# Changes to a nanobody against a bacterial cupin domain protein

The nanobody covered a surface made mostly of loops, with a short helix and part of a strand, on a cupin domain-containing protein from Pseudomonadota. All structures were computer models, and the binding outcomes drawn from them were predictions rather than measurements.

Target sequence: MSEPASTGSTSAPSAAASRTPGAKRAGPGEHLFELATVNHMLGGPDYSSANGSCVEGDRMIVALMRMPVGTGAEPHSHPNEQWIYLLEGACRATIAGKQLEAKAGSLLYIPADAVHAIKVTSDHDVVFFTVKDASHNLFGIKA

Starting nanobody: QVQLQESGGGLVQAGGSLRLSCAASGNTDILVQMGWYRQAPGKEREFVAAISTGGRTAYADSVKGRFTISRDNAKNTVYLQMNSLKPEDTAVYYCASANFEYWGQGTQVTVSS

A model of the two together, with the target as the first chain:
Amino acid sequence: MSEPASTGSTSAPSAAASRTPGAKRAGPGEHLFELATVNHMLGGPDYSSANGSCVEGDRMIVALMRMPVGTGAEPHSHPNEQWIYLLEGACRATIAGKQLEAKAGSLLYIPADAVHAIKVTSDHDVVFFTVKDASHNLFGIKA
Amino acid sequence: QVQLQESGGGLVQAGGSLRLSCAASGNTDILVQMGWYRQAPGKEREFVAAISTGGRTAYADSVKGRFTISRDNAKNTVYLQMNSLKPEDTAVYYCASANFEYWGQGTQVTVSS
Repeated sequence: MSEPASTGSTSAPSAAASRTPGAKRAGPGEHLFELATVNHMLGGPDYSSANGSCVEGDRMIVALMRMPVGTGAEPHSHPNEQWIYLLEGACRATIAGKQLEAKAGSLLYIPADAVHAIKVTSDHDVVFFTVKDASHNLFGIKA
Repeated sequence: QVQLQESGGGLVQAGGSLRLSCAASGNTDILVQMGWYRQAPGKEREFVAAISTGGRTAYADSVKGRFTISRDNAKNTVYLQMNSLKPEDTAVYYCASANFEYWGQGTQVTVSS
């Protein structure tokens, strides 16, 4: 487990660090990620209970997140366009002033800069996969 | 670069409490989100708790209501208060940066029935 010096010491001069602190940057030759082994982070540390794994490529940021029962994400926005696919549970989403009910199998679309909030409404956690464009990092701005 | 050192592990009876500490040294500016993980013999490492610099937390279901993660940014230290301990909490506990780049050496927690 403990290692001397960072394992990220490489000669790849053009690879950028992830723009999201804590995210795994997908580097040259990396095409398969076992998400539980790459990180575990709060997806919106200022406004959200969502926590899980995040990988960032050149143009897209993806994350698999869990949002505990009884919790959610406070109103926030970000320059990224965002898609959220629910794998488990149910939630109430408010997106650009509209309230929507989503459940496993639902896909939510969040336009760039739209203020949105989420509240878990199921009796168990929400699990979701999300994709953002990389015009900004993963973290939004609390409204 | 960054070194993480856990302490506070030991042997405790079921129902007891322990407080783990994780002291960070070196260039600690990179320690924005920190967490605790555990690994029992023959099992995969599992997430226990996470905390951001601003104090927002997340917990694994198995420890909610029993464990509390906290941090003292002035001391560059993250804590795990473990209450109502059970034999199934027996594991080596590690602190780590959220990107898994830096890990402590681990501290053994053993809960006897």

Numbering ran sequentially along each chain, not by an antibody scheme. Every change was in the nanobody, and each mutant was built on and compared with the current lead, initially the starting design.

## R to H at position 56 and A to F at position 58

In CDR2, R56 lay against target L42, P45 and Y47, hydrogen-bonded to the backbone of P45 and D46, and formed a salt bridge with E74. Nearby, the nanobody's A58 touched target N51. The mutant underperformed in silico and could not be placed reliably on the target. Lost arginine contacts or crowding by phenylalanine could each have been responsible.

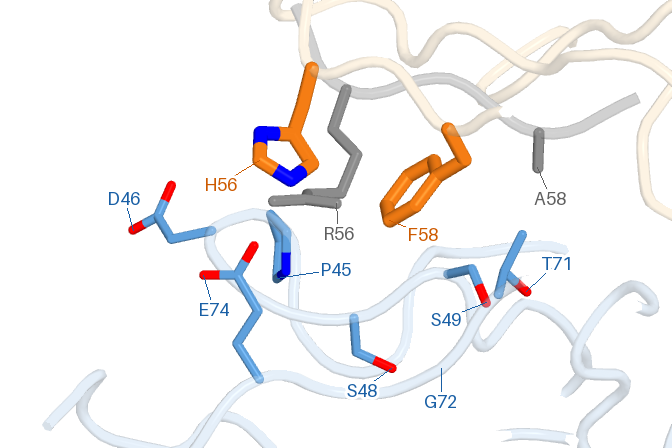
R to H at position 56 and A to F at position 58 near target P45, D46 and E74, with old side chains gray, new ones orange and target residues blue. Each close-up shows one of several predicted models, with close polar atoms joined by dashes; the description keeps to bonds found in a majority of the models.

## S to N at position 52 and F to Q at position 100

S52 in CDR2 grazed target L42 and P45, while F100 in CDR3 rested against target T37, V38, N39 and H40. The predicted effect was negative, and no dependable binding orientation emerged. Losing the broad aromatic face was a plausible cause, although neither change was tested alone.

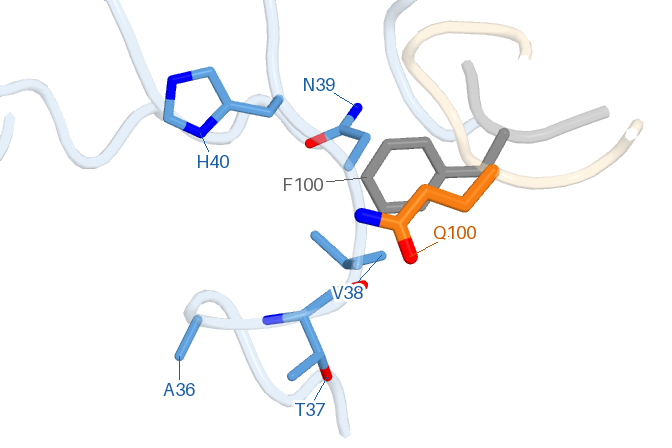
F to Q at position 100, beside target T37, V38, N39 and H40.

## S to V at position 52 and E to D at position 101

Both old residues were peripheral, with S52 brushing target L42 and P45, and E101 in CDR3 brushing target S6. The modelled interaction got weaker. The complex was too uncertain to interpret, and such faint original contacts did not explain the loss.

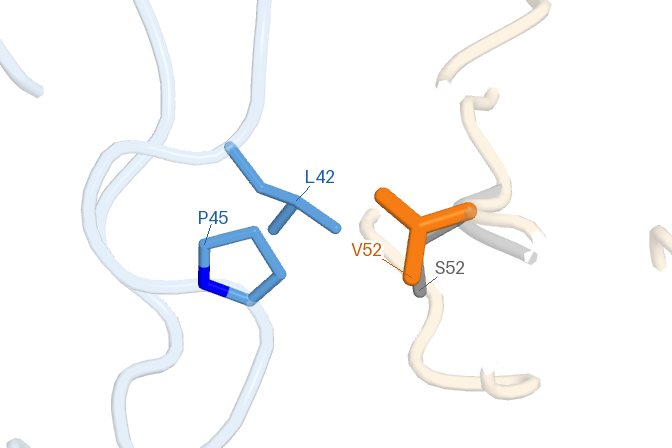
S to V at position 52, near target L42 and P45.

## A to S at position 58

The methyl group of A58 met target N51. Adding a hydroxyl was expected to hurt, and it left the nanobody's placement unresolved. Since serine is scarcely larger, the site may have favored a group that was both small and nonpolar.

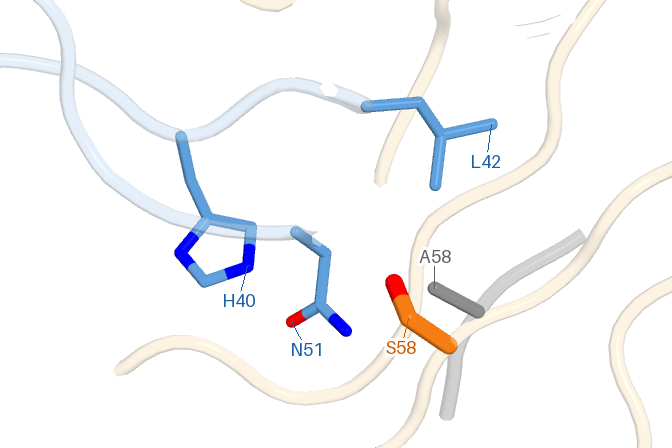
A to S at position 58, near target H40, L42 and N51.

## R to G at position 56 and F to Q at position 100

These changes removed R56's contacts around target P45 and E74, and F100's ring from target T37 through H40. The mutant scored below the current lead, with no trustworthy model of the complex. Two well-connected side chains had gone at once, so their shares of the loss remained unknown.

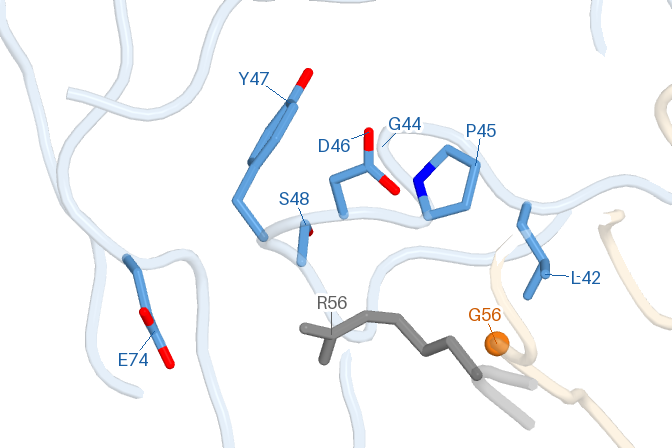
R to G at position 56, near target P45, D46, Y47 and E74.

## A to V at position 50

A50 in CDR2 had no consistent contact with the target. With valine, the modelled interaction got much stronger, and this mutant became the current lead. V50 reached target L42, and the nanobody's framework Y37 gained a hydrogen bond to the backbone of target H40. The two extra methyl groups probably filled a gap beside the leucine, burying nonpolar surface.

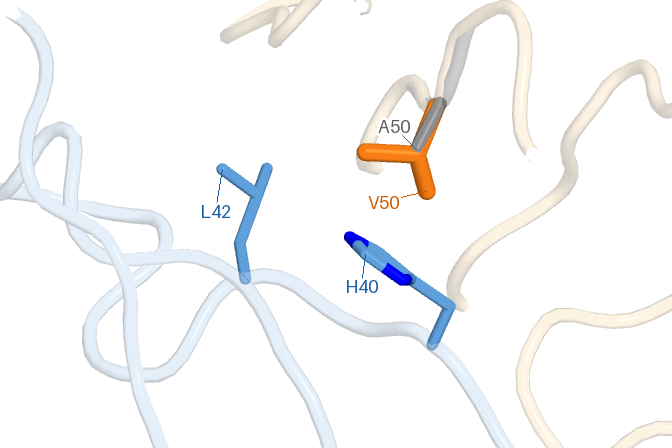
A to V at position 50, beside target H40 and L42.

## E to Q at position 101

In the current lead, E101 made no lasting contact with the target. Removing its charge left the prediction essentially unchanged, and the change was not kept. Q101 also stayed clear of the target, consistent with a position outside the interface.

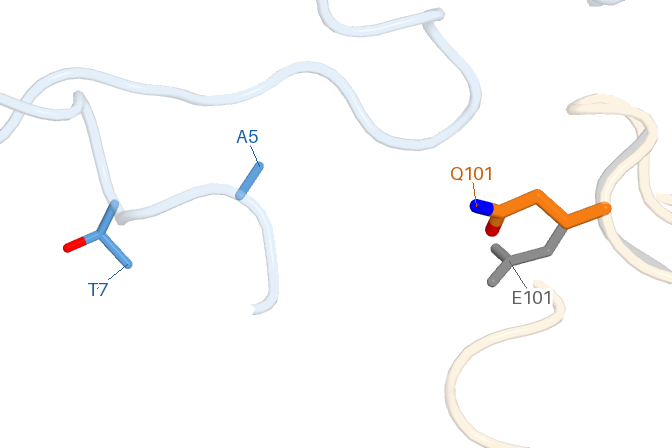
E to Q at position 101, with target A5 and T7.

## A to F at position 98

A98 in CDR3 touched target M41 and shared a backbone-to-backbone hydrogen bond with target H40. The predicted effect was positive, and F98 was carried forward. It kept both interactions and added contacts with target P21 and G22, although the nanobody's Y37 lost its hydrogen bond. The ring likely suited the nonpolar proline and methionine surfaces, which alanine was too short to span.

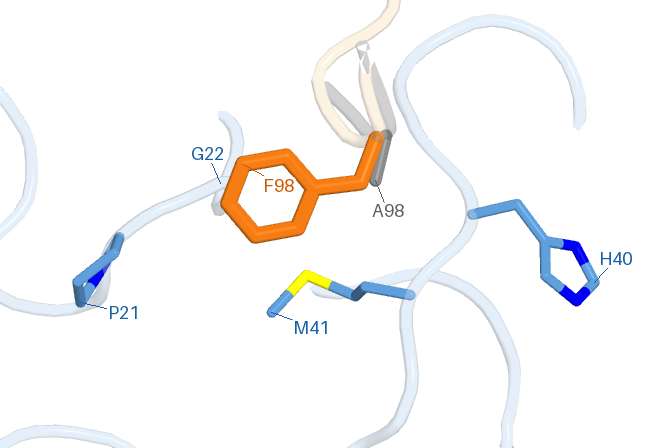
A to F at position 98, among target P21, G22, H40 and M41.

## R to Y at position 56 and A to M at position 58

R56 now contacted target L42, P45, Y47 and S48, with a hydrogen bond to the P45 backbone and the E74 salt bridge. A58 still met target N51. The mutant scored far below the current lead and had no well-defined binding mode. Tyrosine could not supply the positive charge, and methionine may have been too bulky, but the two effects were not separated.

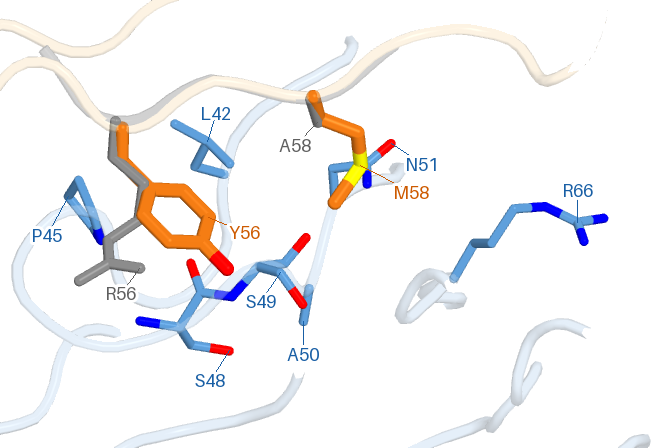
R to Y at position 56 and A to M at position 58, laid onto the earlier design's pose near target L42, P45, S48 and N51.

## N to D at position 99

N99 in CDR3 sat against target G22. The aspartate mutant scored about level with the current lead and was not adopted. D99 preserved the contact, suggesting that a similar shape sufficed here despite the added negative charge.

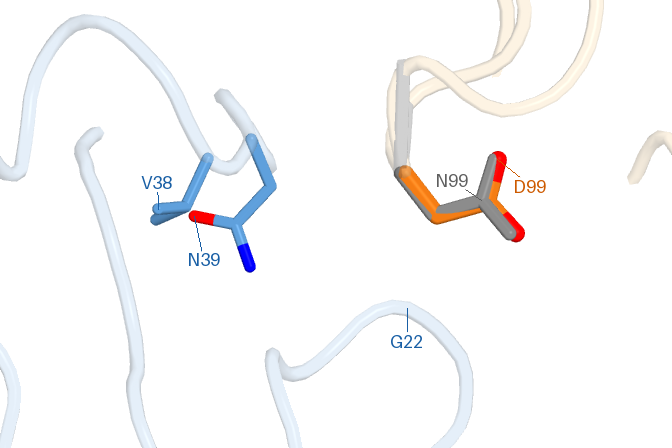
N to D at position 99, near target G22, V38 and N39.

## N to R at position 99 and F to L at position 100

The original pair covered target G22 through N99, and target T37 to H40 through F100. Together, the changes were expected to hurt badly. The nanobody shifted, with R99 meeting target P21 and L100 holding no steady contact. Its V32 and S52 gained contacts with target P45, while R56 left target L42 and Y37 traded packing against target H40 for a hydrogen bond. Either arginine's length or the missing ring could have unsettled CDR3.

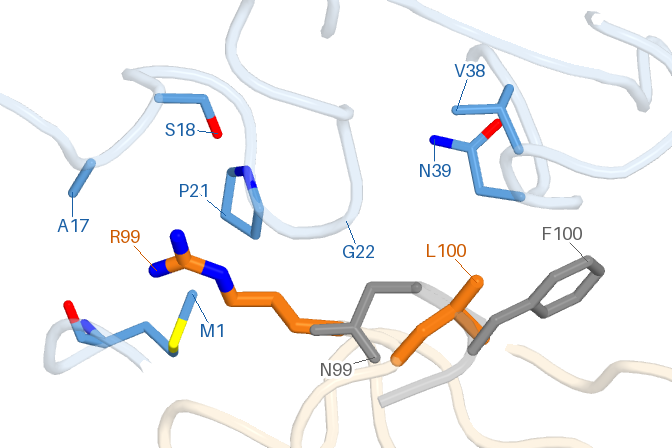
N to R at position 99 and F to L at position 100, near target P21, G22, V38 and N39.

## Q to W at position 33

Q33 in CDR1 lay along target M41 and L42 and hydrogen-bonded to the L42 backbone. Tryptophan underperformed by a wide margin in silico, yielding no credible arrangement of the two proteins. The rigid indole probably could neither fit the space nor reproduce the amide's hydrogen bond.

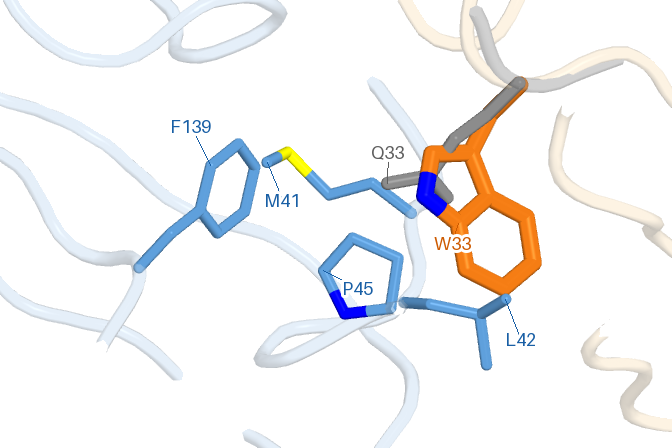
Q to W at position 33, laid onto the earlier design's pose near target M41, L42, P45 and F139.

## F to Y at position 100

F100 spanned target T37 through H40. With one added hydroxyl, the modelled interaction got much weaker. The nanobody moved, and Y100 packed only against target N39 while hydrogen-bonding to the H40 backbone. The nanobody's Y37 again exchanged packing for a hydrogen bond, F98 lost its backbone bond to target H40, and R56 left target L42. The hydroxyl apparently did not fit the original site, and the new hydrogen bonds did not compensate.

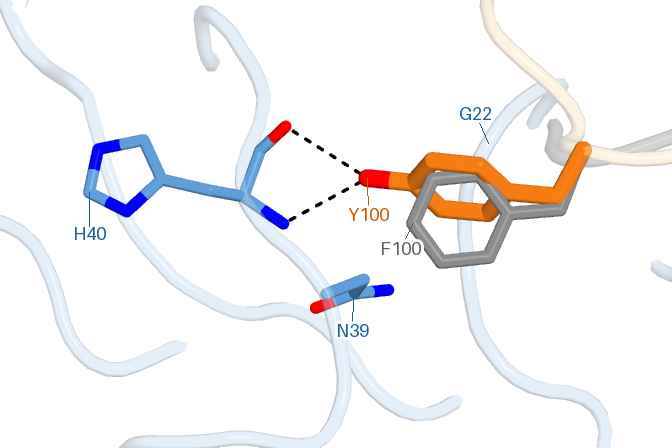
F to Y at position 100 near target G22, N39 and H40, with the old binder laid onto the new pose.

## V to I at position 32 and T to H at position 57

V32 in CDR1 had no persistent target contact, and T57 in CDR2 only skimmed target L42. The mutant outperformed the current lead in silico and replaced it. I32 reached target P21, whereas H57 remained marginal. The nanobody's R56 lost contact with target L42 and came near the like-charged target K142. Added nonpolar contact with the proline might explain the gain, but neither change was isolated.

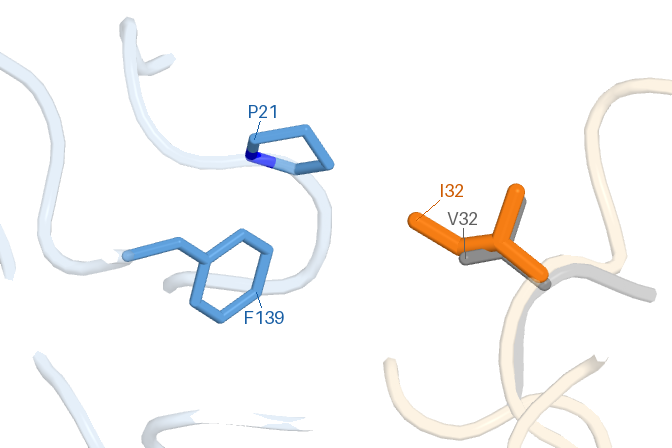
V to I at position 32, near target P21 and F139.

## N to M at position 99

N99 still adjoined target G22. The predicted effect of methionine was strongly negative, and the change was discarded. M99 met target P21 instead, and the nanobody shifted, costing F98 its backbone bond to target H40 and F100 its contact with target T37. Its Y37 gained a hydrogen bond to target H40, and R56 packed against target D46. As arginine may have done, the longer side chain seemed to displace CDR3.

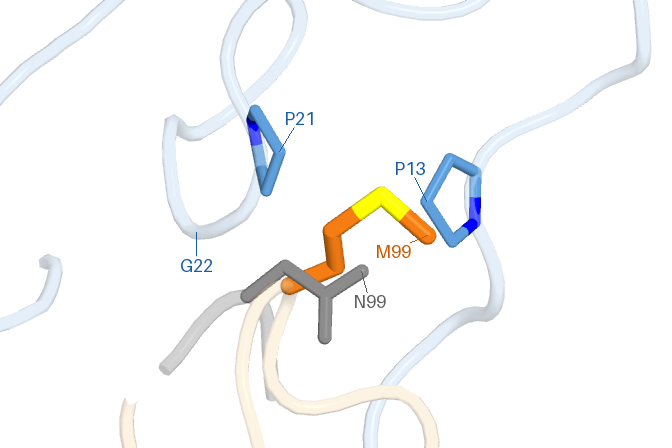
N to M at position 99 near target P21 and G22, with the old binder laid onto the new pose.

## The final design and what the predictions favored

The best design carried V to I at position 32, A to V at position 50, T to H at position 57 and A to F at position 98. It scored far above the start in silico, and its interface was predicted with confidence.

Final nanobody: QVQLQESGGGLVQAGGSLRLSCAASGNTDILIQMGWYRQAPGKEREFVAVISTGGRHAYADSVKGRFTISRDNAKNTVYLQMNSLKPEDTAVYYCASFNFEYWGQGTQVTVSS

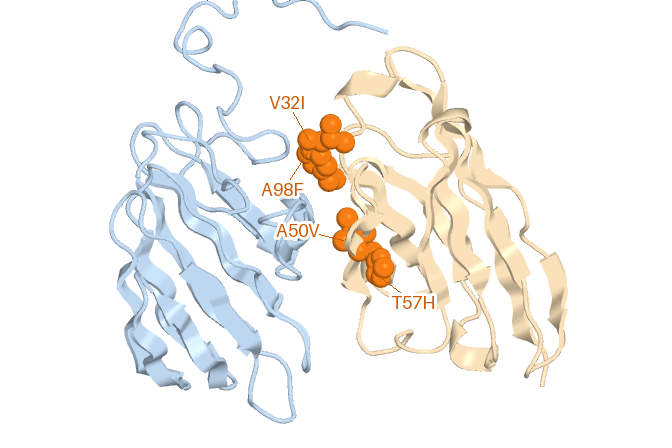
The whole final complex, with the target pale blue, the binder pale orange and the side chains that differ from the start as orange spheres.

The predictions favored a close fit around target H40, M41 and L42. On the nanobody, this meant framework aromatics Y37 and F47 against H40, glutamine at position 33 bonding to the L42 backbone, and valine at position 50 against the L42 side chain. Phenylalanine suited position 98, reaching target P21 and M41, and position 100, covering target T37 through H40. Isoleucine at position 32 and arginine at position 56, facing target P21 and E74 respectively, had less direct support because neither position was changed alone.

The models disfavored replacing the nanobody's A58, putting tryptophan at position 33 or tyrosine at position 100, and lengthening position 99 beyond asparagine or aspartate. Added nonpolar bulk was favored where it appeared to fill a gap without moving the nanobody, whereas new hydrogen bonds did not rescue mutants that shifted it.